Biochemist: The target is tellurite resistance protein TerB: MRSYPTNSPAAIARLIAMAMLADGRLDNREIDWINHHDTAAMVGVDRETLIQVLLDCCRDVITEAEQERVFLLEEARLARLADDITDRALQKVALSAMLIIAKADGTVSEGEEPLLRYLMQRWGLTLDDLAAA

The starting nanobody, numbered sequentially along its chain, is: DVQLVESGGGLVQAGGSLRLSCAASGFTFGDGFMYWGRQAPGKGREWVSGIFQSLGGAAYASSVKGRFTISRDNAKNTLYLQMNNLKPEDTALYYCARLGVDGRGVPRVYWGQGTQVTVSS

Backbone model:
Amino acid sequence: MRSYPTNSPAAIARLIAMAMLADGRLDNREIDWINHHDTAAMVGVDRETLIQVLLDCCRDVITEAEQERVFLLEEARLARLADDITDRALQKVALSAMLIIAKADGTVSEGEEPLLRYLMQRWGLTLDDLAAA
Amino acid sequence: DVQLVESGGGLVQAGGSLRLSCAASGFTFGDGFMYWGRQAPGKGREWVSGIFQSLGGAAYASSVKGRFTISRDNAKNTLYLQMNNLKPEDTALYYCARLGVDGRGVPRVYWGQGTQVTVSS
């Protein structure tokens, strides 16, 4: 998995990209919905950066899968994703953005739920913390 | 079942052009991540180009950037690869592929059988 600076827009974009990959749908309508509701500005990530990070994530997953069996949400990957964002305000904003994306079709998918649960647990955040924003 | 059928390969002289097509079937949502890969004799698989249609975003391996163009026609459910200024090192079996991720977070790659491209000097 490639390296991004801690608390950078790319590190946040990778979380969003991983949520989209974990959903298993890779539906461009969810991406369009994010841009339409200005979610990128909410987390400080421009559209070009999000698209590039998503393409890079797909390429990296393909490369890994060709070499060995890959579990997208394995513990080591989840820990790295979580630890690249240490600022509590950014953690709240990233989780809020991910929840908005996850609910774009009315439900949180089975693929996205483990990622969201892991981040909330690791960052010590609850749904009440996000609503109090 | 996901099925991917490539066509458009052949023998071409260096500097020439080919357009590959990939007819896709067996999945119902409008977009996903699709890509072209290739495998030269005696070598591992190499990622060539990938696309998300609605984002307008495409990515290319450095070895083909500026020479190859990926595109998609959703009405025909077909992925294309326009290959210009072909070189002998582009000789390979070209396959189209789709990246999916199941509900348990396991990535799965579906590929076609491929179409042979041979570039002579």

Structural biologist: All structures and changes in binding here are predicted, not measured.

Biochemist: My colleague thinks the binder substitution R104Y weakens binding. Is that true?

Structural biologist: No, predicted binding is comparable. Arginine and tyrosine at this CDR3 position both only graze target F71, so neither seems to contribute much. The starting sequence remains the working design.

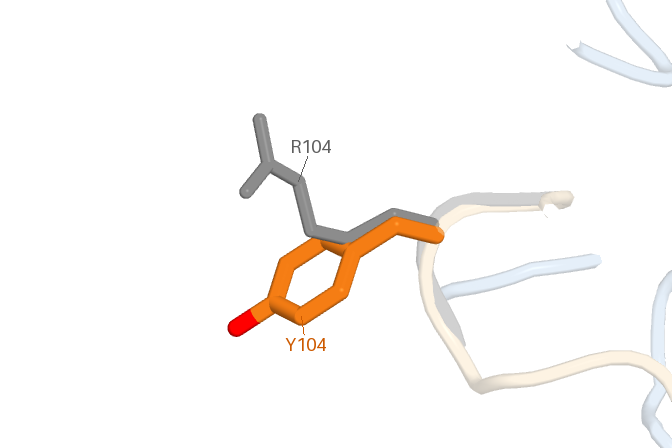
Binder R104Y, with the old side chain gray and the new one orange; target residues, blue in close-ups, are too distant to appear. In every panel, a dashed line is a polar contact in that particular model; the discussion ignores those that don't recur across predictions.

Biochemist: If the binder carried G105R, would binding get stronger?

Structural biologist: No, it is expected to stay about the same. The CDR3 glycine makes a backbone-to-backbone hydrogen bond with target L72. Arginine keeps it and adds packing against target A22, L73 and G111, while binder P107 reaches target L72. The extra contact brings no clear benefit, so glycine stays.

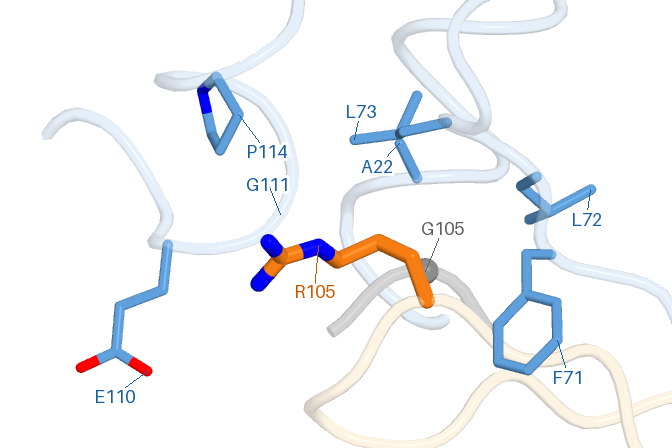
Binder G105R with target A22, L72, L73 and G111.

Biochemist: Is G105K a stronger binder than the working design?

Structural biologist: No, it is modelled as equivalent. Lysine reproduces arginine's contacts and also hydrogen-bonds to the backbone of target A22. The bond to target L72, shared by all three residues, may matter more than the side chain.

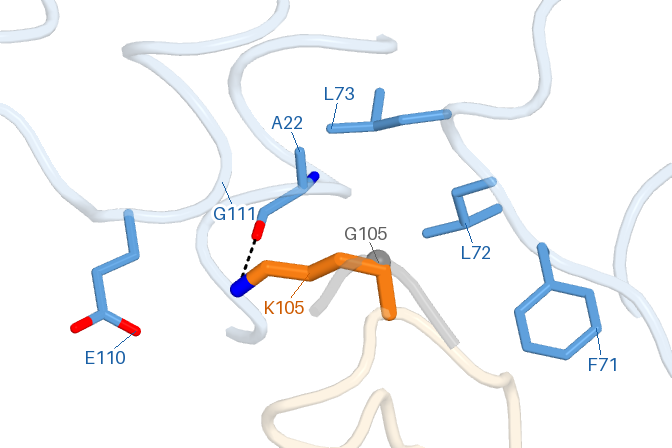
Binder G105K with target A22, L72, L73 and G111.

Biochemist: Does F29I bind more poorly, as my colleague suspects?

Structural biologist: No, computed binding is comparable. Neither residue at this CDR1 position makes lasting contact with the target, and phenylalanine stays.

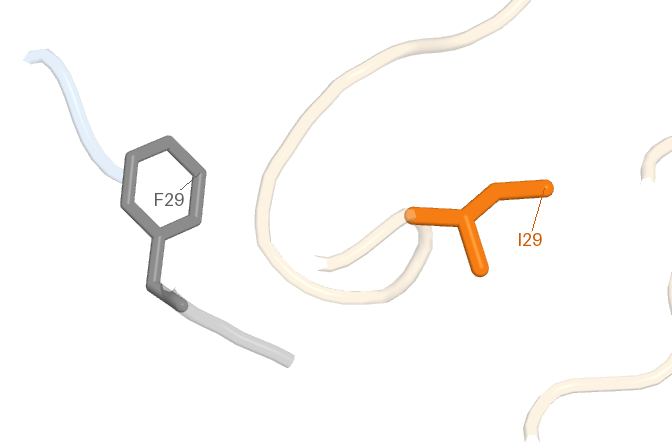
Binder F29I, with the old binder overlaid on the new pose and no target residue near enough to draw.

Biochemist: Would L55Y in the binder strengthen binding?

Structural biologist: No, it is predicted to weaken instead. This CDR2 leucine rests against target I31 and I51. Tyrosine keeps target I31 but trades I51 for D27 and N28, hydrogen-bonding to the D27 backbone. Binder S54 also gains a bond to the backbone of target L26. These polar contacts apparently cannot replace the hydrophobic fit, so leucine stays.

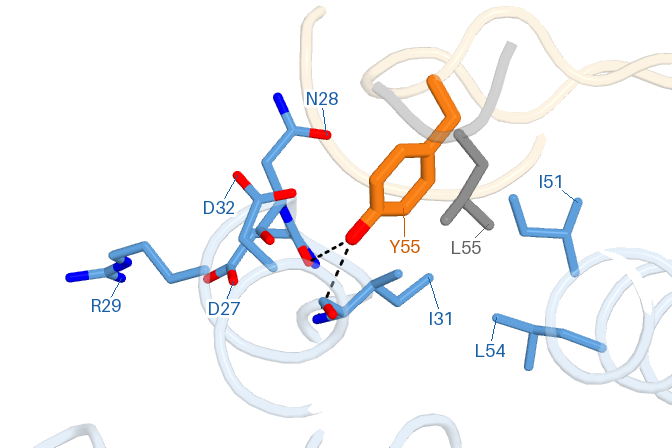
Binder L55Y with target D27, N28, I31 and I51.

Biochemist: Is the F33R design stronger than the working design?

Structural biologist: No, weaker in the prediction. The CDR1 phenylalanine covers target L55, C58 and I62, a hydrophobic helix face. Burying a charge there is probably costly, but the arginine design cannot be placed reliably, so its contacts are unknown. Phenylalanine stays.

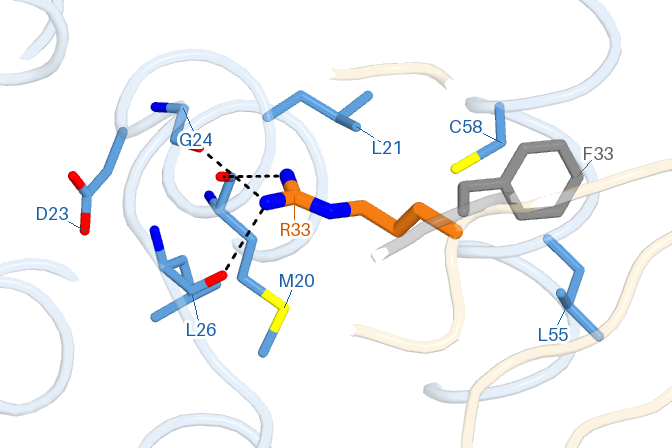
Binder F33R with target L21, L26, L55 and C58.

Biochemist: My colleague expects V101L to bind more poorly. What is your opinion?

Structural biologist: Predicted binding is comparable. This CDR3 side chain exchanges target L72 for L21 and G24, plausibly an even trade of nonpolar contact. Valine stays.

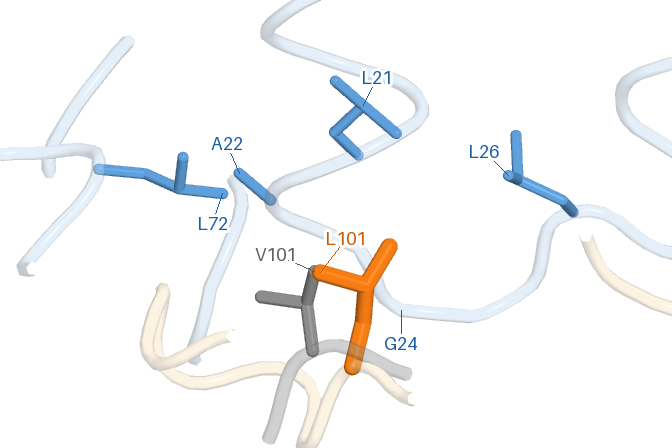
Binder V101L with target L21, G24 and L72.

Biochemist: If the binder carried G57A, would it bind more strongly?

Structural biologist: Yes, predicted binding gets stronger. The CDR2 glycine only brushes target I51 and L55, whereas alanine packs against that leucine, its methyl perhaps filling a small gap. Elsewhere, binder G32 gains a backbone hydrogen bond with target L26, and binder V106 loses target F71. G57A enters the working design.

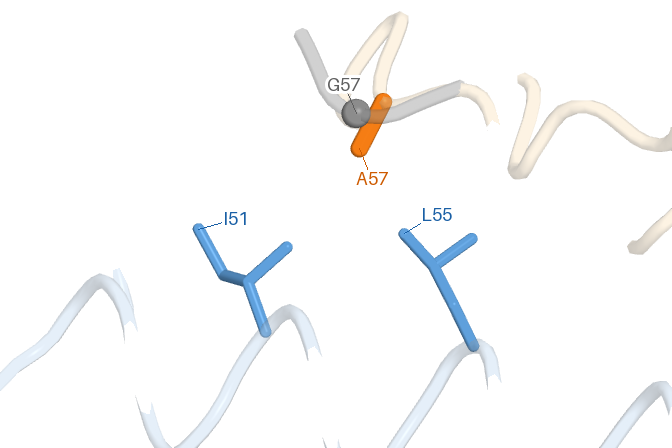
Binder G57A with target I51 and L55.

Biochemist: Does adding F52I make a stronger binder?

Structural biologist: Yes, stronger as modelled. Phenylalanine at this CDR2 position touches target L26, I31, L54 and C58; isoleucine settles on target L54 and L55. Binder G32 and S54 gain hydrogen bonds to the backbones of target R25 and L26, respectively. The smaller hydrophobic residue may let the loops seat better, although binder D31 now approaches the similarly charged target D27. F52I is carried forward.

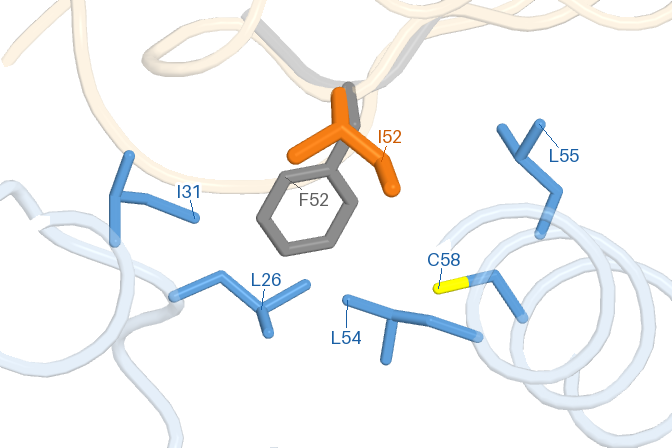
Binder F52I with target L26, I31, L54, L55 and C58.

Biochemist: Is my colleague right that G32R binds more poorly than this working design?

Structural biologist: Yes, the prediction agrees. The CDR1 glycine forms backbone hydrogen bonds with target R25 and L26. Arginine loses them and puts its positive charge beside target R25. The binder shifts, and its Y35 loses a hydrogen bond to target E66. New contacts, including a backbone bond between binder G100 and target G24, apparently do not compensate. Glycine stays.

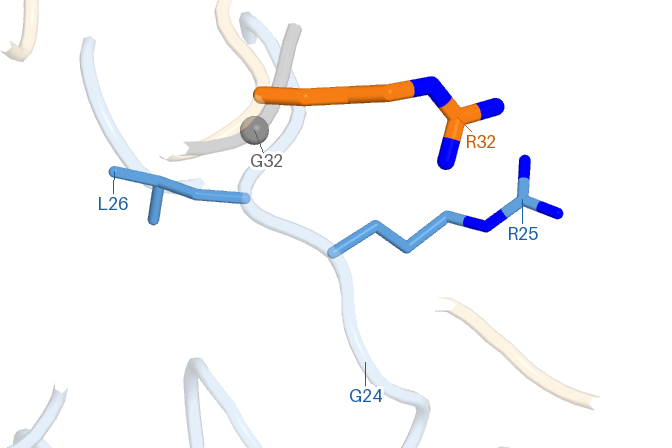
Binder G32R with target G24, R25 and L26.

Biochemist: Would binding get stronger with L55I in the binder?

Structural biologist: No, it is expected to stay about the same. Isoleucine is similarly sized and hydrophobic, and meets target I31 and I51 as leucine does. Binder D31 moves away from the charge of target D27 without evident benefit. Leucine stays.

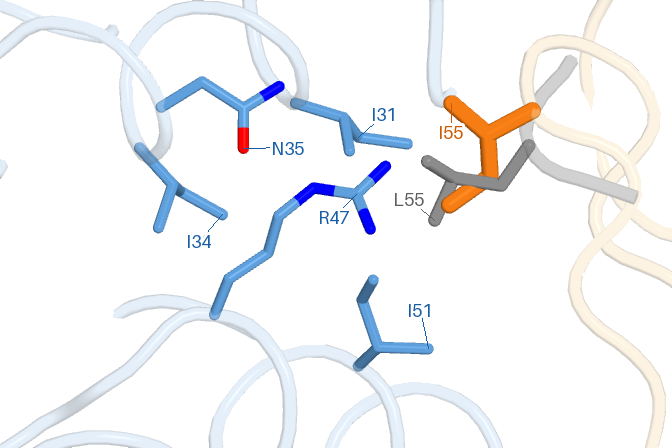
Binder L55I with target I31 and I51.

Biochemist: Is S54Y stronger than the working design?

Structural biologist: No, equivalent by prediction. The CDR2 serine hydrogen-bonds to the backbone of target L26. Tyrosine instead lies against target N28, I31 and D32, hydrogen-bonding to the aspartate. One set of interactions seems to offset the other, and serine stays.

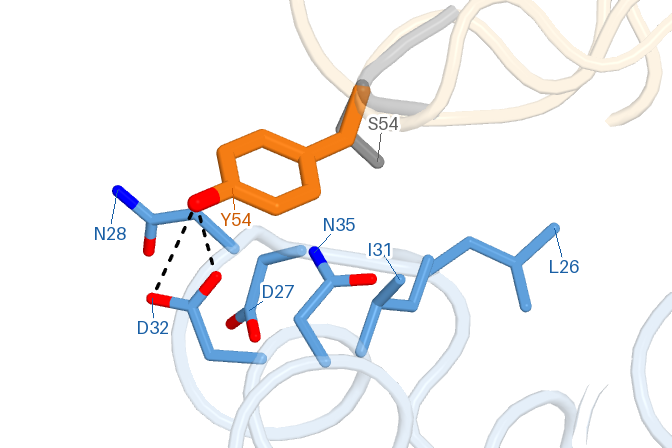
Binder S54Y with target L26, N28, I31 and D32.

Biochemist: My colleague thinks L99I weakens binding. Do you agree?

Structural biologist: Yes, computed binding is weaker. Both residues at this CDR3 position contact target C58, V61 and I62, but isoleucine shifts the pose. Binder V101 and G105 lose their hold on target L72, and binder Y35 loses its bond to target E66, though binder P107 gains target A22. Branching nearer the backbone may be what displaces the binder. Leucine stays.

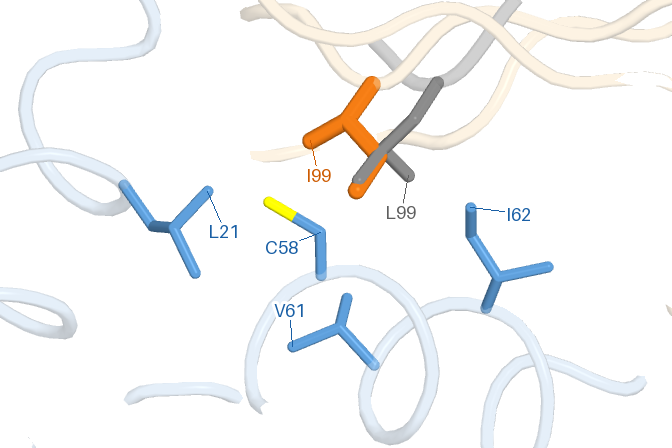
Binder L99I with target C58, V61 and I62.

Biochemist: If the binder carried D31Y, would binding strengthen?

Structural biologist: No, predicted binding stays about the same. The CDR1 aspartate sits against target D27; tyrosine removes that pairing of negative charges and leans on target R25. Binder L55 gains target N28, while binder V101 loses target G24. The repulsion may cost little, and aspartate stays.

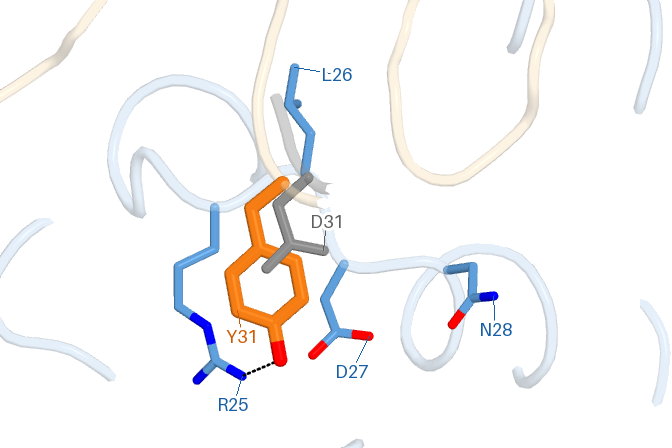
Binder D31Y with target R25, D27 and N28.

Biochemist: Is the V101I design a stronger binder?

Structural biologist: No, it is modelled as equivalent. Isoleucine keeps target L72 and swaps G24 for L21. Binder V106 gains target R69, while binder P107 loses target A65. The position seems tolerant of aliphatic residues, and valine stays.

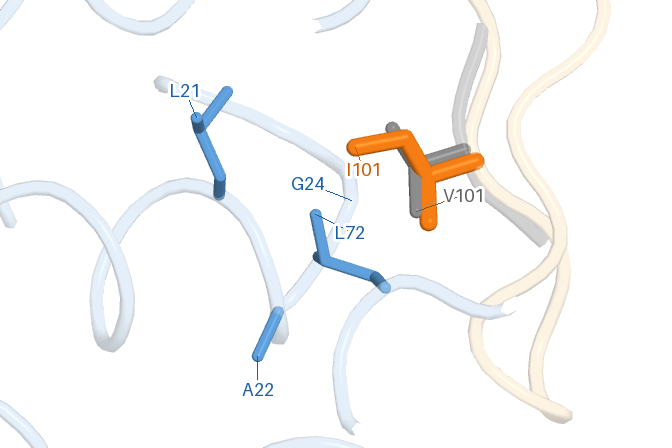
Binder V101I with target L21, G24 and L72.

Biochemist: Does binder L55M weaken binding, as my colleague believes?

Structural biologist: No, predicted binding is comparable. Methionine keeps both target I31 and I51, as isoleucine does and tyrosine does not, suggesting that spanning this pair is what counts. Leucine stays.

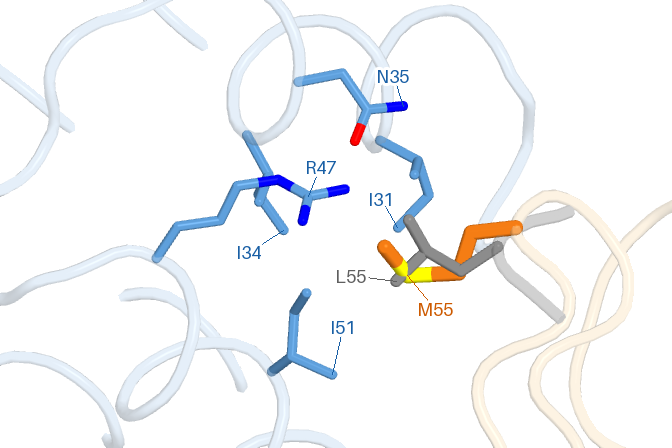
Binder L55M with target I31 and I51.

Biochemist: Would P107A make binding stronger?

Structural biologist: Yes, it is predicted to get stronger. The CDR3 proline contacts target V61, A65, V70 and L72. Alanine keeps the packing on target L72 and forms a backbone hydrogen bond with target V70, plausibly through the amide hydrogen that proline lacks. Binder V106 and R108 also reach target R69, and binder V109 meets target A65. P107A is kept.

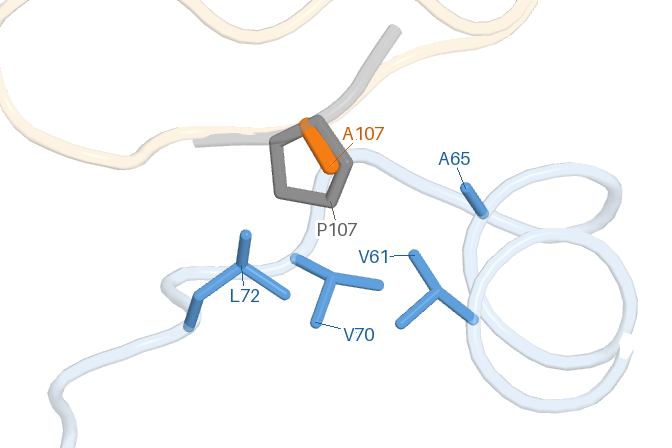
Binder P107A with target V61, A65, V70 and L72.

Biochemist: Which design ranks highest overall?

Structural biologist: The one combining G57A, F52I and P107A, with a confidently modelled interface and far better predicted binding than the start: DVQLVESGGGLVQAGGSLRLSCAASGFTFGDGFMYWGRQAPGKGREWVSGIIQSLGAAAYASSVKGRFTISRDNAKNTLYLQMNNLKPEDTALYYCARLGVDGRGVARVYWGQGTQVTVSS

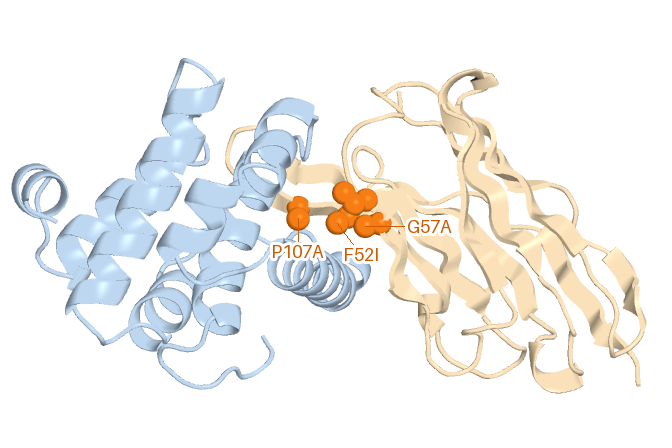
The final complex, with the target pale blue, the binder pale orange and the side chains from G57A, F52I and P107A as orange spheres.

Biochemist: What does this target want from a binder?

Structural biologist: The predictions favor hydrophobic cover for the target helix face from L54 to I62, supplied by binder F33, Y35, W47, I52, A59 and L99, with Y35 also hydrogen-bonding to target E66. Shape matters: in the binder, isoleucine is preferred to phenylalanine at 52, leucine to isoleucine at 99, and alanine to glycine at 57. Binder position 55 accepts leucine, isoleucine or methionine, and 101 accepts valine, leucine or isoleucine.

They also favor hydrogen bonds to the target's loop backbones, from binder G32 and S54 to target R25 and L26, and from binder G105 and A107 to target L72 and V70. The larger side chains tried at binder 31, 54 and 105 bring no clear predicted gain. The binder residues to avoid, on these predictions, are arginine at 32 or 33, tyrosine at 55, isoleucine at 99 and proline at 107.